# Substitutions in a minibinder against an S-adenosyl-L-methionine-dependent methyltransferase

The target is an S-adenosyl-L-methionine-dependent methyltransferase: MIHGQRTAGPDSTAVRVALWRAAHVQLDPPPHVFADEVGLRLAAPDGGWLRRPDMDPHATSRTRASIVARARLIEDLVVEQAGRGVDQYVILGAGLDTFAQRRPRIAAGMRVFEVDQPGPQEWKRRRLTELDFGVPPWLRLVPVDFEAGGSWWEGLASAGFDAGRPALVASAGVSMYLSRDATVATLRQVAALAPGSTLAMTFMLPLELVEPAERPLRQVTERTARAAGTPFVSFFAPAEMLALARDAGLAQARHVSAVSLARRYFAGRSDGLTPSSAEELLVAVTPERDPGVRPPRDPAGEGGR

The starting minibinder is: MLTEEEKKEMVKEVAPKYKEPNPEILDVIFETMKVLSDEDFDRLYELIKNSETKVPADQLKIGGT

Folding the sequences together gives this model.
Amino acid sequence: MIHGQRTAGPDSTAVRVALWRAAHVQLDPPPHVFADEVGLRLAAPDGGWLRRPDMDPHATSRTRASIVARARLIEDLVVEQAGRGVDQYVILGAGLDTFAQRRPRIAAGMRVFEVDQPGPQEWKRRRLTELDFGVPPWLRLVPVDFEAGGSWWEGLASAGFDAGRPALVASAGVSMYLSRDATVATLRQVAALAPGSTLAMTFMLPLELVEPAERPLRQVTERTARAAGTPFVSFFAPAEMLALARDAGLAQARHVSAVSLARRYFAGRSDGLTPSSAEELLVAVTPERDPGVRPPRDPAGEGGR
Amino acid sequence: MLTEEEKKEMVKEVAPKYKEPNPEILDVIFETMKVLSDEDFDRLYELIKNSETKVPADQLKIGGT
């Protein structure tokens, strides 16, 4: 009997996030903020998945609300930008995202680049085939081994990304795992994209800016992540994140707070469903290039050391 | 109304129901369940206690990511 083979499987966090999107549809009263049960079909969990502790209707409700709020905001941006002629959509850490399967008419008018770790991505590719979605030519699965220092920028270029055309770049649930330097590098890479490109990126707040009632669970969540070998290493105050984005060249940067998401997508609910304050978004747009101005070079002479 | 000491004993009672042999994760599970409301604590405690299969510790990450 041969059991030495390791089979690529889904990322457990990507599965949990997809199940929270489905749980919103199945557990929360209408109207739904975001209706997505395709990730559930991809994950195909055991039949008791709603009885998982991490699917508890009350204990996880604010996290579930945050997940669907960010998904709704990002997809609204994709639809808006597609309507303005933006035809490249990049999903950093795609996991079990399902835009390509839920919105094929919009997606087919563009190229959708899903960037992820090779193992989980190969598993997803198989699941897409088994469920008869396939991988159409406009859907590009871009494997990047972040643990080996792989570059999503180089992966995109190899997959046919056109840096001369505007894009929307989404990065949800990723920045807390990146060093500060890696987050700044991502901001700079996005700033170098064609004018009219948009970044939507989540970031975690420092503990002292999290709503007081949520802080105990946030502290335990950080400890859980560390114990699992995937520590949260980066937290940003909103003003700090805006400054980093602007310093990287994203002059048109705005903060999307949890309060604003609650107001926009959760107003008037009788069930009290509201997003967590622990994670918020940066939305930024690349500046117009000034014709005839050459890109900056290394600082004169001082770098000769 | 459960005291913190009663909650601690209840969490110890269900520890054998967990699947993964990571002591650091098990410590975090104890701390997570202790910070829950009494209603949420009771619901999760009963769920774990009555589980017919071992519970993966990963499925006890209720604080979000």

Every structure and change in binding described here is a computed prediction, plausible but not measured.

1. What happens when the binder takes on L47I and I62L together? In the starting design, L47 in helix 3 rests against the target's R51 and P53, while I62 in the binder's tail loop touches target D54, T60 and L217. The pair is predicted to bind more tightly, so this variant becomes the reference, the best design so far and the base for the next round. I47 only grazes target R51, but L62 keeps D54 and T60 and adds a backbone hydrogen bond to target T63. Binder L44 and V55 also settle against target P53, and binder D58 hydrogen bonds to target S12. Moving the side-chain branches may seat the tail better, though neither substitution can be credited alone.

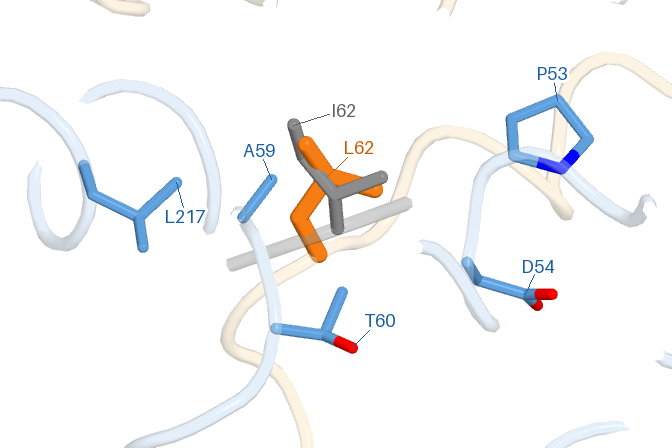
I62L is shown with the old side chain in gray, the new one in orange and target P53, D54, A59, T60 and L217 in blue. Only one of the repeated predictions is pictured each time, with dashes for its possible hydrogen bonds; only those that persist from model to model count as bonds in the text.

2. How does G64I fare in the tail? Binder G64 has no side chain and only brushes the target's W20, T63, T221 and F232. The variant outperforms the reference in silico and replaces it. I64 nestles against target T63, S66, M204 and E279. It probably fills space that glycine leaves empty, and its branched side chain may also make the tail less floppy.

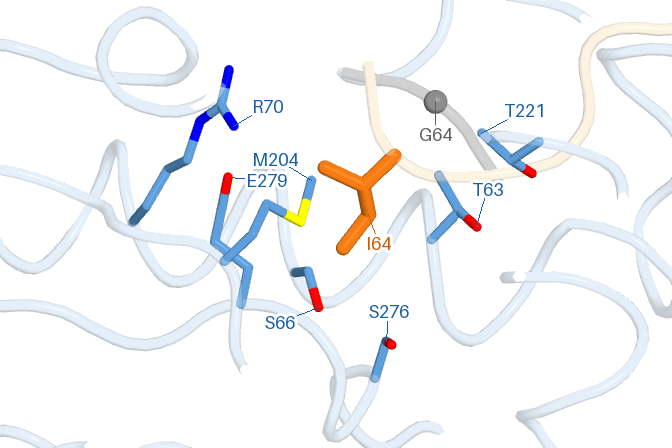
G64I is shown among target residues including T63, S66, M204 and E279.

3. What does L60P do to the same loop? Binder L60 lies against the target's P53. The substitution is predicted to be very harmful and is dropped. The variant cannot be placed reliably on the target, so there are no new contacts to read. Proline restricts the backbone and removes both an amide hydrogen and leucine's reach, any of which could keep the tail from taking its bound shape.

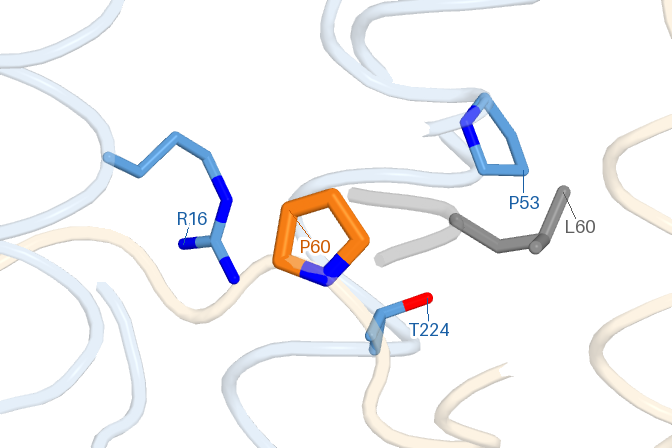
L60P is drawn in the reference's pose with target R16, P53 and T224.

4. What is the effect of V35K in helix 2? Binder V35 touches the target's P216 and V220, both nonpolar. The variant is predicted to bind far more weakly, and valine stays. No dependable bound arrangement emerges. A likely reason is that lysine brings a long, charged side chain to a greasy patch that offers little to replace the water around its charge.

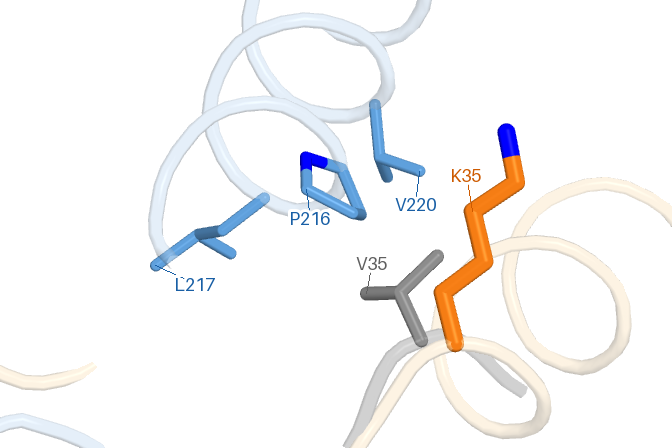
V35K is drawn in the reference's pose with target P216, L217 and V220.

5. How do V35D and G63S behave as a pair? Binder V35 sits on target P216 and V220, while G63 in the tail lightly touches target W20, T63, L217 and T221. The pair underperforms badly in silico and is discarded. Its position on the target is too uncertain to interpret. Aspartate may suffer as lysine does, by putting a charge on a nonpolar surface, and serine may crowd a spot suited to glycine, but this round cannot separate the two.

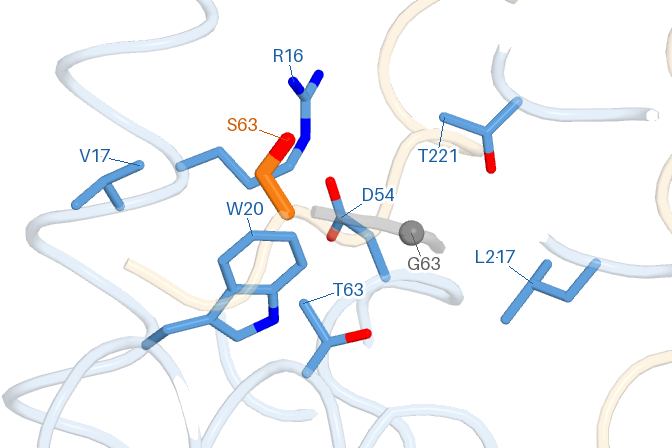
G63S is drawn in the reference's pose with target residues including W20, T63, L217 and T221.

6. What comes of D40Y in helix 3? Binder D40 hydrogen bonds to target H58 and touches H58 and A59, but it also sits near the like charge of target D56. The variant is predicted to bind much more weakly, so aspartate remains. Y40 leans on target D56 and A59 and loses the bond to H58. Binder L44 also leaves target D56, and binder L62 loses its backbone bond to target T63. The small polar contact seems to be worth more than relief from charge repulsion, and the bulky ring may disturb the fit nearby.

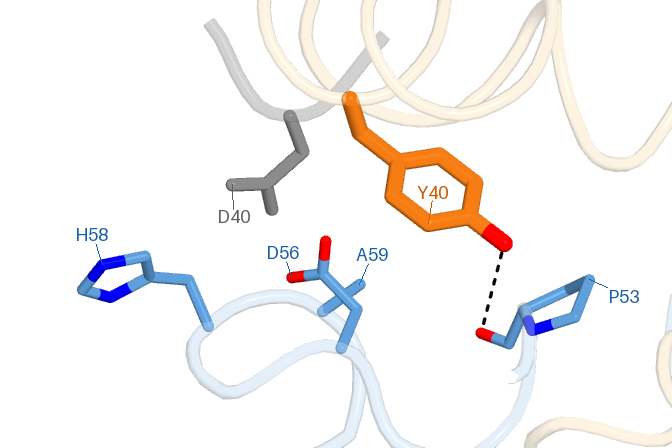
D40Y is shown beside target P53, D56, H58 and A59.

7. What follows from combining V28I and F41V? Binder V28 in helix 2 just reaches target T224, and F41 in helix 3 makes no lasting contact with the target. The combination is predicted to bind far more tightly and becomes the reference. I28 now lies against target R223 and T224. Binder D27 takes over from binder E31 as the salt-bridge partner of R223, while binder I47 gains target R51 and binder L60 loses target P53. Isoleucine's extra carbon plausibly closes a gap against the target helix. F41V could also matter by changing how the binder's helices fit together, so the credit belongs to the pair.

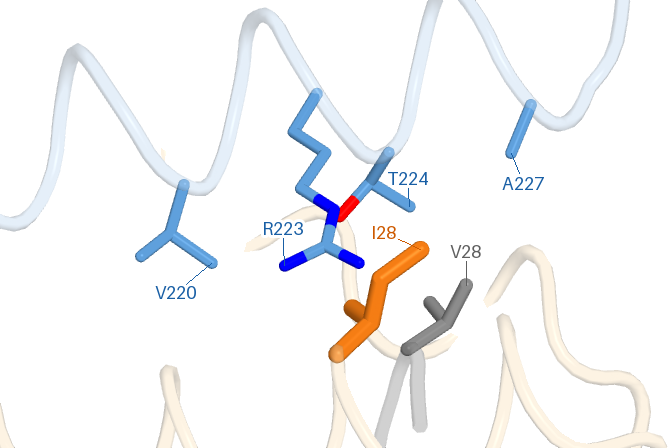
V28I is shown facing target V220, R223, T224 and A227.

8. How does the design respond to two aromatic rings, I28W and T65F? Binder I28 contacts target R223 and T224, and T65, at the tip of the tail, skims target residues including R16, W20, Y177 and F232. The variant underperforms in silico and is set aside. The binder shifts on the target: W28 keeps only T224, and F65 lands on target P53, D54, T60 and L217, roughly where binder L62 sits in the reference. Binder D27 loses its salt bridge to target R223, and new contacts from binder Y18 and I29 to target P53 do not appear to compensate. One or both rings may be too large for the original arrangement.

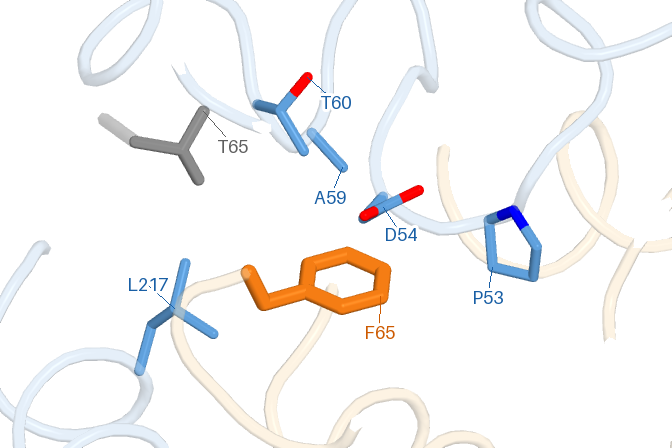
T65F is shown with target P53, D54, A59, T60 and L217, with the reference overlaid on the variant's pose.

9. What about V35L and D40E, each a carbon longer? Binder V35 touches target P216, L217 and V220, and binder D40 hydrogen bonds to target H58. Together the substitutions are predicted to be harmful, and neither is kept. L35 covers the same nonpolar patch. E40 remains close to target D56 but trades the H58 bond for one to the backbone of target A59. Elsewhere, binder E24 gains a salt bridge to target R223, while binder D27 fits less closely against it. The added length may nudge the helices out of place, though either substitution could be responsible.

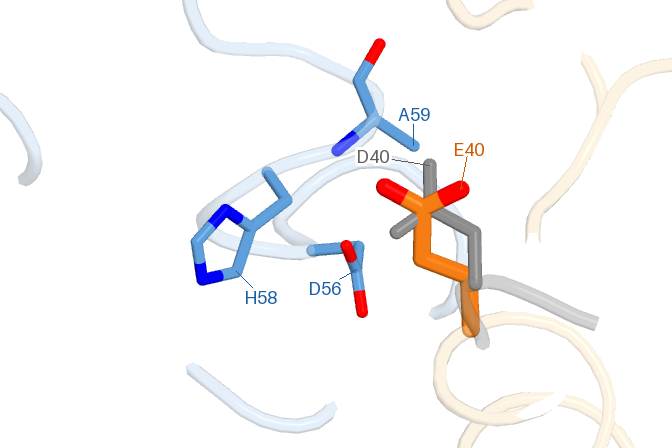
D40E is shown next to target D56, H58 and A59.

10. Where does A57V leave the design? Binder A57, in the tail loop, makes only glancing contact with target T224. The substitution is predicted to be harmless but brings no clear gain, so the reference keeps alanine. V57 reaches target A228 and binder T65 gains a hydrogen bond to target R16, while binder L44 loses target D56. The position appears to have room for a slightly larger side chain without rewarding it.

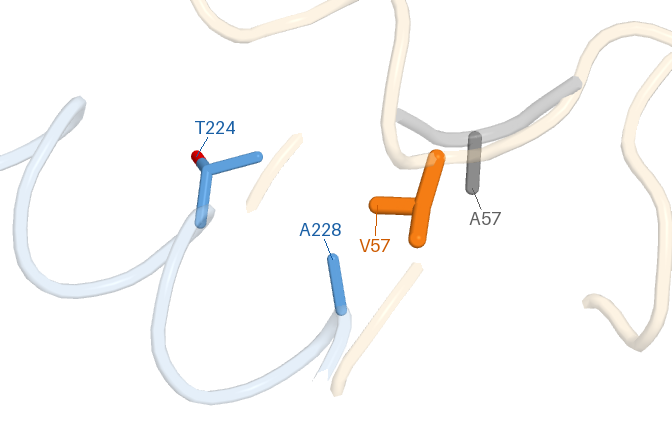
A57V is shown near target T224 and A228.

11. How does Y18L play out? Binder Y18 sits in a loop and has no consistent contact with the target. The substitution is predicted to be helpful and joins the reference. L18 stays off the target too, but contacts change elsewhere. Binder I47 and L60 gain target P53 as binder I48 and Q59 lose it, binder T65 hydrogen bonds to target R16, and binder L44 leaves target D56. An indirect effect through the binder's fold is possible, but these contacts do not clearly explain the gain.

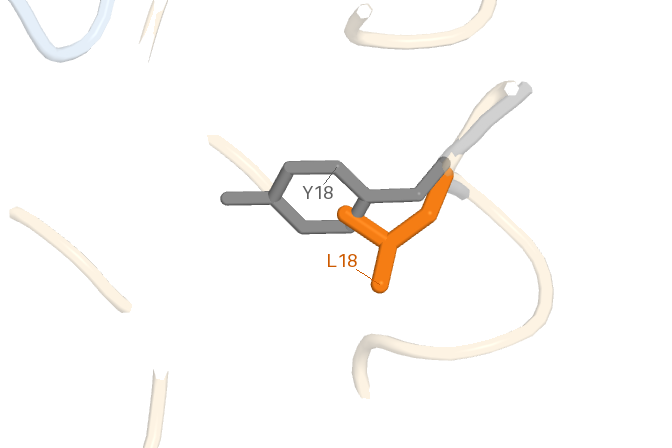
Y18L is shown with no target residue close enough to be drawn.

12. What do V55A and I64M do together? Both lie in the tail loop, where binder V55 touches target P53 and binder I64 fits against target T63, S66, M204 and E279. The variant underperforms by a wide margin in silico, and the reference stands. A55 no longer holds on to the target, and M64 turns toward target A225 and F232. Binder I28, Q59 and K61 also lose contacts with target T224, D54 and A225, respectively. Giving up two nonpolar footholds probably loosens the tail, though the share of each is unknown.

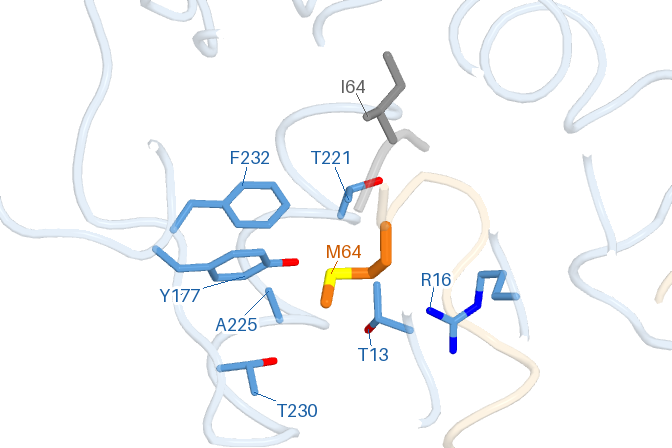
I64M is shown among target residues including Y177, T221, A225 and F232.

13. What is the result of removing a charge with K61N? Binder K61 lies along target R16, T224 and A225 and hydrogen bonds to target T230, with its positive charge close to that of R16. The variant is predicted to bind about as tightly as the reference, which keeps lysine. N61 touches target T221 and T224. Binder D58 loses its salt bridge to target R16, and binder Q59 and L62 ease away from target D54 and L217. Reduced repulsion may roughly offset the lost contacts.

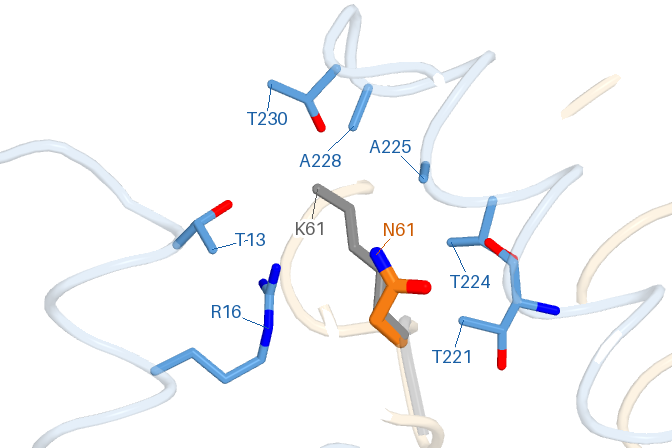
K61N is shown with target residues including R16, T221, T224, A225 and T230.

14. How does T65W fare at the tip of the tail? Binder T65 hydrogen bonds to target R16 and rests on target F232. The variant is predicted to bind more weakly and is not kept. W65 reaches target R70, M176, M204 and E279, and its backbone hydrogen bonds to target Y177. Binder I64 already uses M204 and E279, so the ring may compete with its neighbor while giving up threonine's contacts.

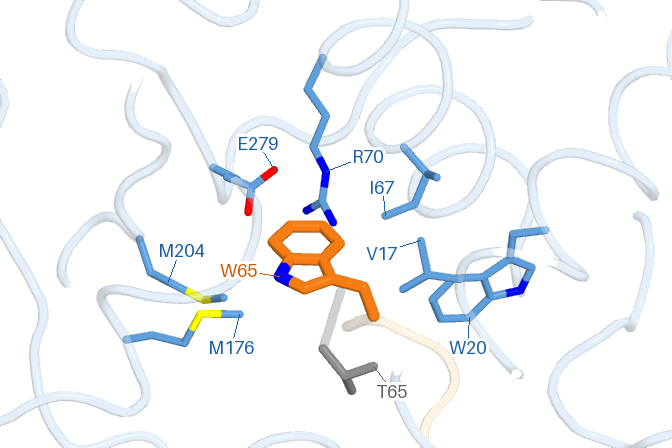
T65W is shown among target residues including R70, M176, M204 and E279.

The best design overall is the reference from round 11, which carries Y18L, V28I, F41V, L47I, I62L and G64I and is predicted to bind far more tightly than the start: MLTEEEKKEMVKEVAPKLKEPNPEILDIIFETMKVLSDEDVDRLYEIIKNSETKVPADQLKLGIT

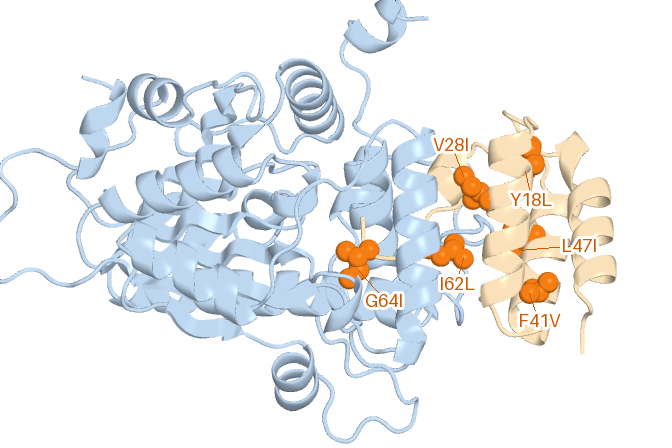
The whole final complex is shown with the target in pale blue, the binder in pale orange and the side chains that differ from the start as orange spheres.

Against this target, the predictions favor two binder helices and a closely fitted tail. On helix 2, they favor medium-sized nonpolar side chains, with I28 on target R223 and T224 and V35 on target P216, L217 and V220, alongside an acidic D27 that pairs with R223. On helix 3, they favor a short D40 that hydrogen bonds to target H58, with binder R43 bridging to target D56. The binder's nonpolar L44, I47, V55 and L60 gather around target P53.

In the tail, the favored design places D58 on target S12 and R16, the backbone of Q59 on target D54, and L62 on target D54, T60 and L217. It keeps glycine at binder position 63, isoleucine at 64 against target M204 and its neighbors, and a small polar threonine at 65. Binder positions 57 and 61 each tolerate the one alternative tried, and positions off the interface, such as 18, can still matter.

The predictions argue against lysine at binder position 35, tyrosine at 40, proline at 60 and tryptophan at 65. They also disfavor V35D with G63S, I28W with T65F, V35L with D40E, and V55A with I64M, although those substitutions are judged only as pairs.